A tryptophan on a helix of the target, the Syd protein from Paenibacillus, marks one end of this binding site. From there the surface runs across several strands to a loop bearing a phenylalanine and a glutamate. A 65-residue minibinder covers it, mostly with its first helix.

Target sequence: MIIRSMENYFDRYITTWKEFNGTLPQTSWLGEEGQRLYVGEKDKEGYISWLPTKKDDITSFHSIEQKFNIRFNESVEQYYNSYYFFQIAGWIKEYNINLNPVIPESEPETFLQRLSNYIEEHNGENNYIPMGIESNGLVVVLNNISGEVCLEDFEAGRFESLGLRLDELILNLSFGN

Starting binder: MSEERRRRLWLILQRLKQLKFQISDLRYEVKIKGDDDEAYDFLSKMYSKVQELIEFVEEEMAEDS

The two are predicted to dock like this:
């Protein structure tokens, strides 16, 4: 389940920050919509501590499904309805990836904007759902039918499957390399 | 190296990695909008500079470990 994989990831992420920096995870100040996640005060360099928060509300994607005549893989709603967070990032094989954040008050509108841009750039095709970015510029996408995570080389038009569902990917992200 | 220096280098590294992802995400958005080659090239230069800094910090941390 995605929520269990996220719980595992965040436990490891928080432990790493405490071990190496003696603090909670930090992020750049994002303004008021991040307020539910912040802990303490913004420092003089513009950074603030934060914690992921289990989501206690349900964001419906039904209107977006109707708009694009698509039924999303169940992983999409699970991903966006498990936690609020600023970052899920790490290594899988040789790839360093960052998954889309889930910010209070920003969804499903941010998801809609990302998906609309992706579909338009892919000539109306909606077989893949953008979920993040790889550090060298590959796009992290979800195959909407299989539920497998792929990396897209957008300029070459090629896709490489990671052979993992989204929950398996999150569970296996590492912080080394 | 001192514990304080190691902590500072690790923190700088996390900030650089976050910046690299932000640049990659913005560069992708500029690319898919399709009409600002100058902004894309600028972001590509910034990407390369951040990567160089990441490699420098990683080497400093490895030499001092």
């Amino acid at each position: 389940m995605i929520i269990r994989s996220m719980e595992n990831y965040f436990d490891r992420y928080i432990t790493t920050w405490k071990e190496f920096n003696g603090t909670l995870p930090q992020t750049s100040w994002l303004g008021e919509e991040g307020q539910r996640l912040y802990v303490g005060e913004k420092d003089k360099e513009g950074y603030i501590s934060w914690l992921p928060t289990k989501k206690d509300d349900i964001t419906s994607f039904h209107s977006i499904e109707q708009k694009f005549n698509i039924r999303f893989n169940e992983s999409v709603e699970q991903y966006y309805n498990s936690y609020y967070f600023f970052q899920i990032a790490g290594w899988i094989k040789e790839y360093n990836i960052n998954l889309n954040p889930v910010i209070p008050e920003s969804e499903p509108e941010t998801f809609l904007q990302r998906l609309s841009n992706y579909i338009e750039e892919h000539n109306g095709e909606n077989n893949y759902i953008p979920m993040g970015i790889e550090s060298n510029g590959l796009v992290v996408v979800l195959n909407n039918i299989s539920g497998e995570v792929c990396l897209e080389d957008f300029e070459a038009g090629r896709f490489e499957s990671l052979g993992l569902r989204l929950d398996e990917l999150i569970l296996n992200l590492s912080f080394g390399n | 190296m001192s514990e304080e220096r190691r902590r500072r280098l690790w923190l700088i590294l996390q900030r650089l990695k976050q910046l690299k992802f932000q640049i990659s995400d913005l560069r992708y958005e500029v690319k898919i909008k399709g009409d600002d080659d100058e902004a894309y090239d600028f972001l590509s230069k910034m990407y390369s500079k951040v990567q160089e800094l990441i490699e420098f910090v990683e080497e400093e941390m490895a030499e001092d470990s």

Nothing here is measured: all structures and effects on binding are computed. Each variant makes its changes to the incumbent, the best binder so far.

## Variant 1: Tyr28Asn

Binder Tyr28 lies against target Ile133, Val139 and Phe154. Does Tyr28Asn improve binding?

Result: No, predicted binding is far worse. The binder shifts, Asn28 meets target Asn117, and binder Phe21 and Lys31 lose contacts. A small amide probably cannot cover this hydrophobic patch.

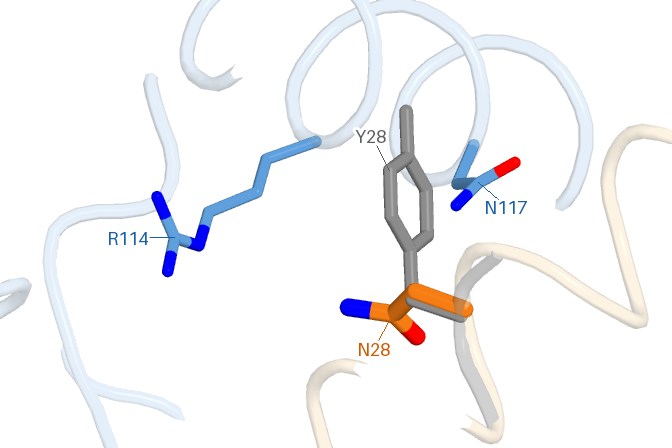
Tyr28Asn near target Arg114 and Asn117, with the old binder overlaid on the new pose (old side chain gray, new orange, target blue). Throughout, dashed lines are the polar contacts of just the one model drawn; the text goes by what most predictions agree on, which may be fewer bonds.

## Variant 2: Tyr28Thr

Is binding worse or better with Tyr28Thr, which takes the same ring off that patch?

Result: Worse, the model predicts. Thr28 only grazes target Gly137, and binder Phe21 loses target Ala89. Threonine seems too short for the job.

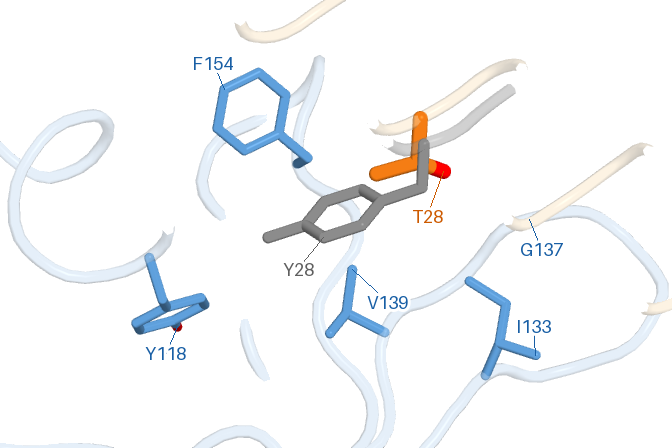
Tyr28Thr with target Ile133, Gly137, Val139 and Phe154.

## Variant 3: Leu11Thr + Ile32Thr

Binder Leu11 touches target Trp17, while Ile32 meets target Asn117, Glu121 and Phe154. Are two threonines worth trying?

Result: Probably not; binding is predicted to fall sharply. Thr11 keeps Trp17, but Thr32 has no lasting partner and the binder shifts. That suggests position 32 matters, though neither change is tested alone.

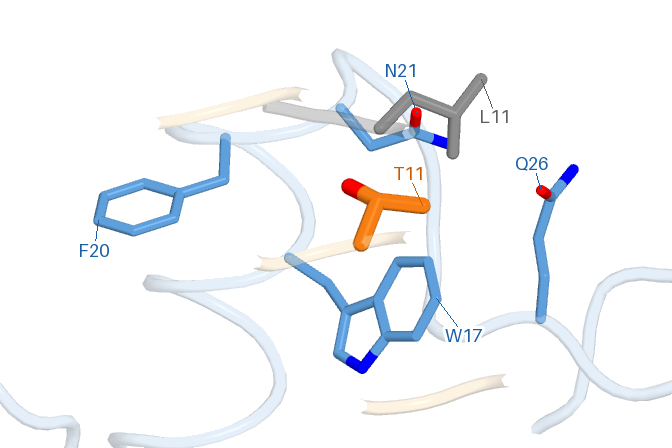
Leu11Thr with target Trp17, Phe20 and Asn21.

## Variant 4: Arg6Leu + Phe21Ile

Binder Arg6 has no regular target partner; Phe21 nestles among target Ala89, Asn96, Ile97, Asn98 and Ser135. In what direction, if any, would these changes move binding?

Result: Downward, by prediction. Ile21 keeps only Asn98, and binder Ser24 loses its hydrogen bond to the target. The missing ring is the likelier cause.

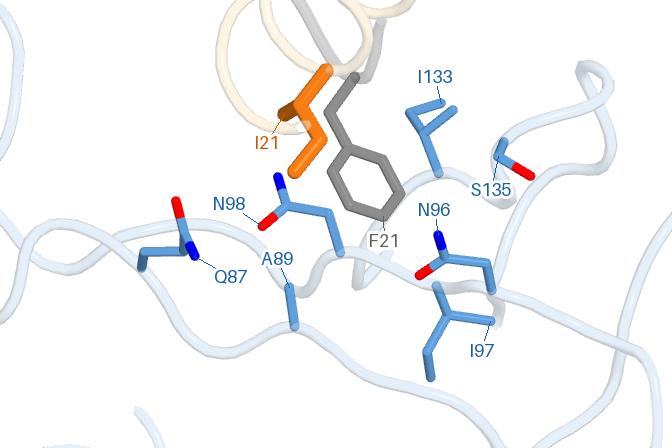
Phe21Ile with target Ala89, Asn96, Asn98 and Ser135.

## Variant 5: Arg7His + Arg15Gln

Binder Arg7 touches target Asn21; Arg15 forms a salt bridge with target Glu45 and leans on target Tyr47. Replacing both: gain, loss, or wash?

Result: A large predicted loss. His7 adds target Phe20, while Gln15 keeps the tyrosine but loses the salt bridge, plausibly the costly part.

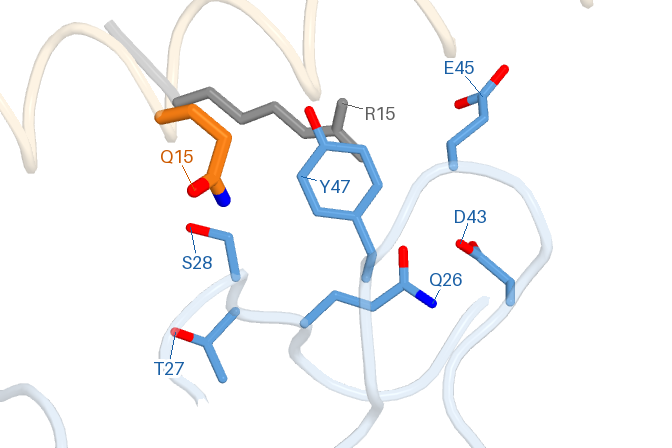
Arg15Gln with target Asp43, Glu45 and Tyr47.

## Variant 6: Trp10Tyr + Asp25Glu

Binder Trp10 rests on target Trp17, Phe20 and Asn21; Asp25 brushes target Ile133. Would you regret ordering this pair?

Result: Probably; modelled binding gets much worse. Tyr10 keeps the same partners, and Glu25 skims target Arg114 and Ile133. The contacts do not explain the drop.

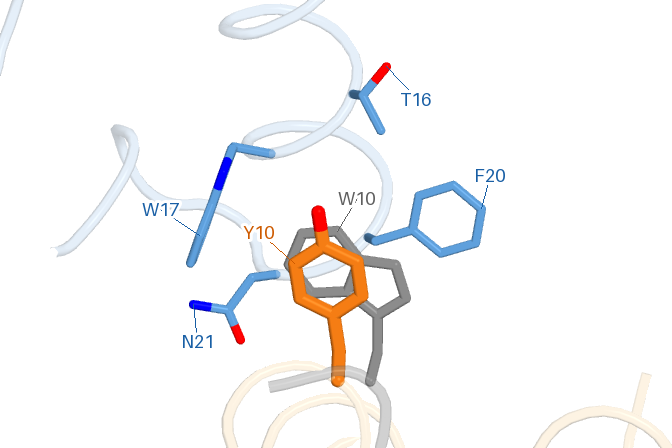
Trp10Tyr with target Trp17, Phe20 and Asn21.

## Variant 7: Tyr28His + Lys31Arg

Binder Tyr28 covers the hydrophobic patch, and Lys31 lies along target Phe154 and Glu155. Do these changes improve binding?

Result: No, it is predicted to weaken. Arg31 gains a salt bridge to Glu155, but His28 loses Phe154, and binder Phe21 loses target Ala89. A smaller, more polar ring may suit the patch less well.

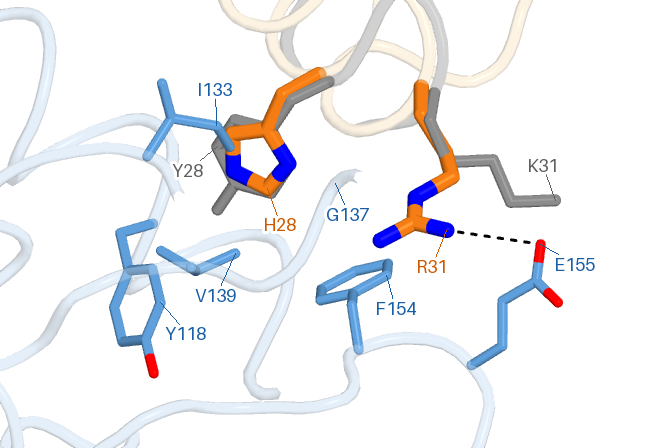
Tyr28His + Lys31Arg with target Ile133, Val139, Phe154 and Glu155.

## Variant 8: Phe21Ser

Binder Phe21 spans the target's strands around Ala89 and Asn98. Is binding worse or better with Phe21Ser?

Result: Far worse in the model. Ser21 makes only a hydrogen bond to Asn98, which apparently cannot replace the ring's broad packing.

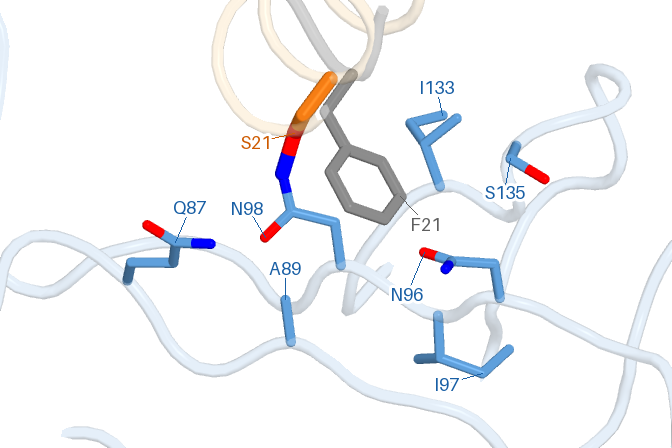
Phe21Ser with target Ala89, Asn96, Ile97 and Asn98.

## Variant 9: Gln14Asn + Lys31Tyr

Binder Gln14 touches target Trp17, and Lys31 touches target Phe154 and Glu155. Is this pair worth making?

Result: Probably, yes; a gain is predicted, and this becomes the incumbent. Both positions keep their partners, and binder Lys20 gains a hydrogen bond to target Asn136. A ring may pack better against Phe154, but the credit cannot be divided.

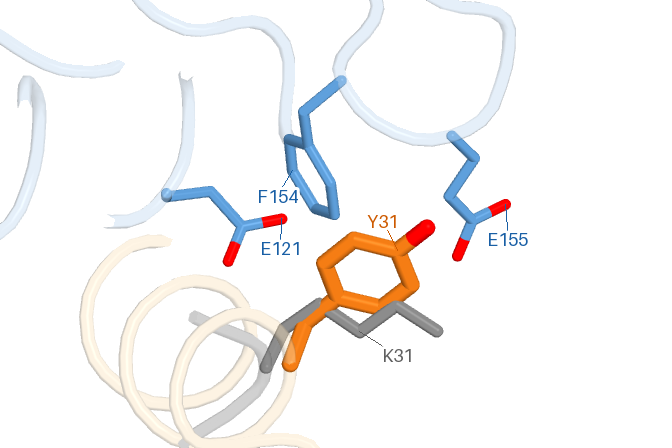
Lys31Tyr with target Glu121, Phe154 and Glu155.

## Variant 10: Ser24Ala

Binder Ser24 hydrogen-bonds to the backbone of target Ser135. Which way, if any, would Ser24Ala move binding?

Result: Upward, by prediction, so the change stays. Ala24 lightly touches target Ile133, Glu134, Ser135 and Gly137. Alanine favors helices and is easier to bury than serine, which may outweigh the lost bond.

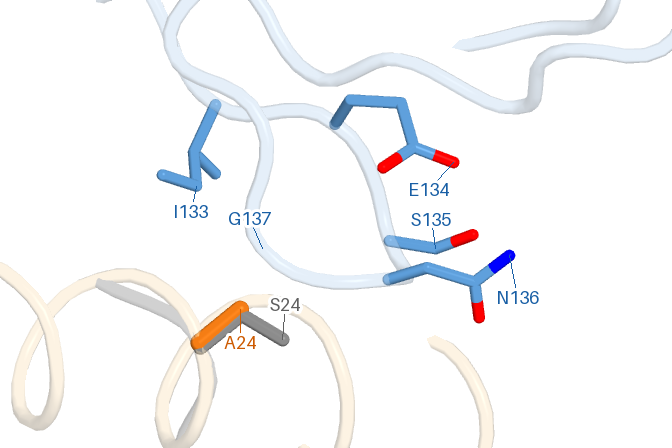
Ser24Ala with target Ile133 through Gly137.

## Variant 11: Arg15Glu + Ala24Glu

Binder Arg15 pairs with target Glu45, and Ala24 sits by the target's Ser135 loop. Two glutamates: gain, loss, or wash?

Result: A heavy computed loss. Glu15 hydrogen-bonds to target Ser28 and Glu24 to the backbone of target Gly137, but the salt bridge goes, and binder Asn14, Lys20 and Phe21 lose contacts. Charge repulsion at 15 and crowding at 24 could both contribute.

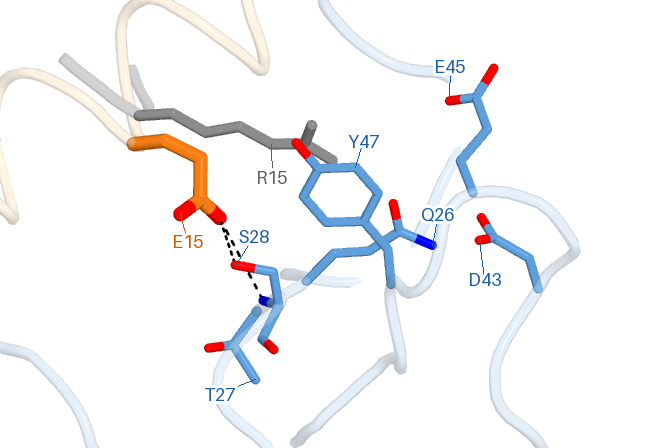
Arg15Glu with target Ser28, Asp43, Glu45 and Tyr47.

## Variant 12: Tyr47Ser

The binder's own Tyr47, on its second helix, contacts target Ser135 and hydrogen-bonds to target Asn136. Is Tyr47Ser an order you would regret?

Result: No, predicted binding improves, and the change joins the incumbent. Ser47 hardly reaches Ser135, while binder Asp25 settles against target Ile133. Removing bulk may let the first helix seat better.

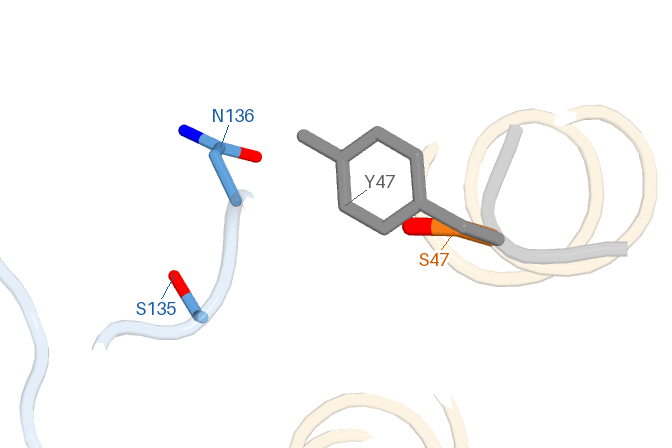
Tyr47Ser with target Ser135 and Asn136.

## Variant 13: Lys17Gln + Ala24Asp

Binder Lys17 grazes target Trp91, and Ala24 now rests on target Ile133. Does this pair improve binding?

Result: No, it is expected to be much weaker. Gln17 and Asp24 make only glancing contacts, binder Lys20 moves its hydrogen bond from target Asn136 to Ser135, and binder Phe21 loses target Ala89. An acid near target Glu134 is a plausible cause.

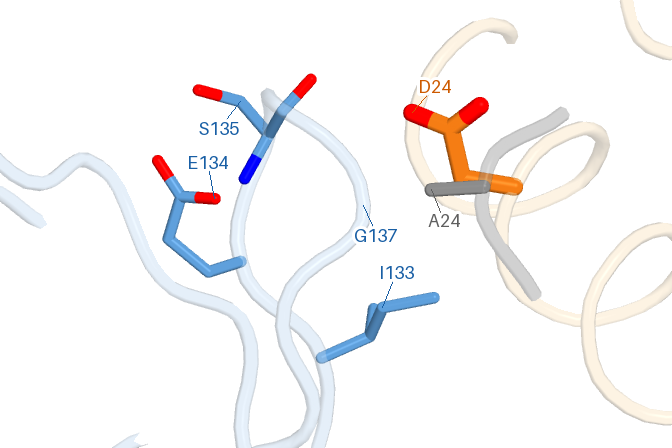
Ala24Asp with target Ile133, Glu134 and Ser135.

## Variant 14: Arg7His + Gln22Ser

Binder Arg7 meets target Asn21, while Gln22 has no consistent contact. Is binding worse or better with these changes?

Result: Neither; the prediction is about the same, and the incumbent stays. His7 again adds target Phe20, and Ser22 remains unengaged. This tolerance points to Arg15Gln as the likely problem in variant 5.

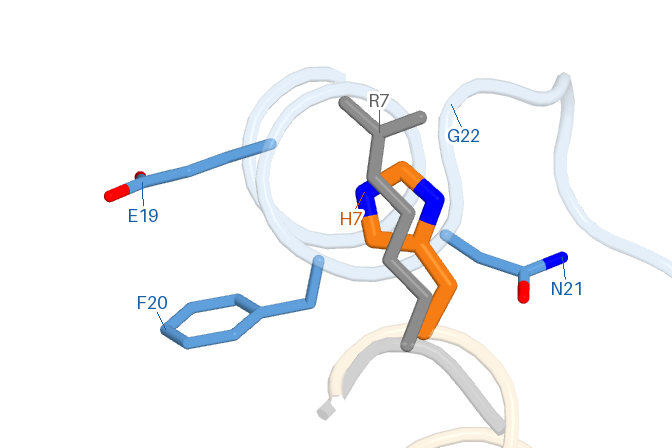
Arg7His with target Phe20 and Asn21.

## Variant 15: Ala24Ser + Tyr31Lys

Binder Ala24 and Tyr31 touch target Ile133 and Phe154, respectively. Is restoring the starting residues worth it?

Result: Probably not; binding is predicted to fall. Ser24 regains its backbone hydrogen bond and Lys31 still reaches Phe154, but binder Tyr40 loses that ring. This fits the earlier preference for alanine, though either change may contribute.

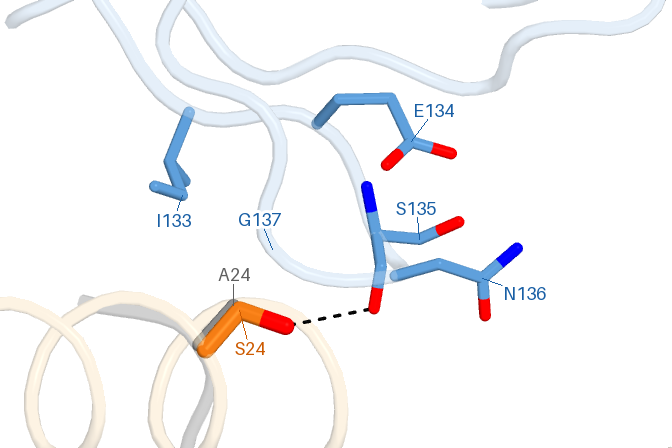
Ala24Ser with target Ile133 through Gly137.

## Variant 16: Leu11Tyr + Tyr40Lys

Binder Leu11 touches target Trp17 and Asn21; Tyr40 lies against target Phe154 and hydrogen-bonds to target Glu155. In what direction, if any, would binding move?

Result: Downward in the model. Tyr11 loses Trp17, and Lys40 forms a salt bridge with Glu155 but leaves Phe154. The charge pair apparently fails to repay the packing lost at the two sites.

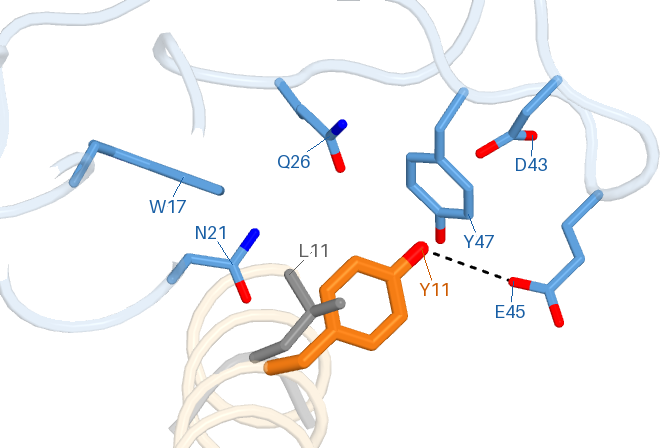
Leu11Tyr with target Trp17, Asn21, Gln26 and Tyr47.

## What the target wants

The best design carries Gln14Asn + Ser24Ala + Lys31Tyr + Tyr47Ser. It is predicted to bind far better than the start, with a confidently modelled interface.

Final binder: MSEERRRRLWLILNRLKQLKFQIADLRYEVYIKGDDDEAYDFLSKMSSKVQELIEFVEEEMAEDS

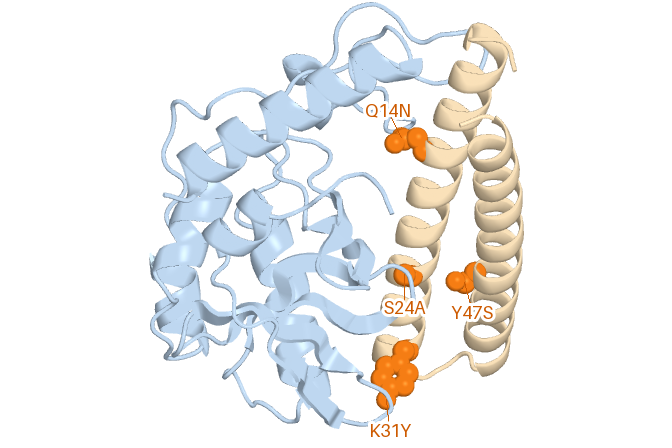
The final complex, target pale blue and binder pale orange, with changed side chains as orange spheres.

The predictions favor large aromatic rings at the binder's center: Phe21 across the target's strands, and Tyr28 against target Val139 and Phe154. Nearby, they favor binder Tyr31 and Tyr40 around Phe154, with Ile32 alongside. At the other end, they favor binder Trp10, Leu11 and Asn14 on target Trp17, and a positive Arg15 facing target Glu45. The evidence for these flanking positions comes from paired changes.

Beside the target's Ser135 loop, the predictions favor small binder side chains: alanine at 24 and serine at 47. They argue against acids at 24, removing the positive charge at 15, and giving up aromatic packing for a hydrogen bond or salt bridge.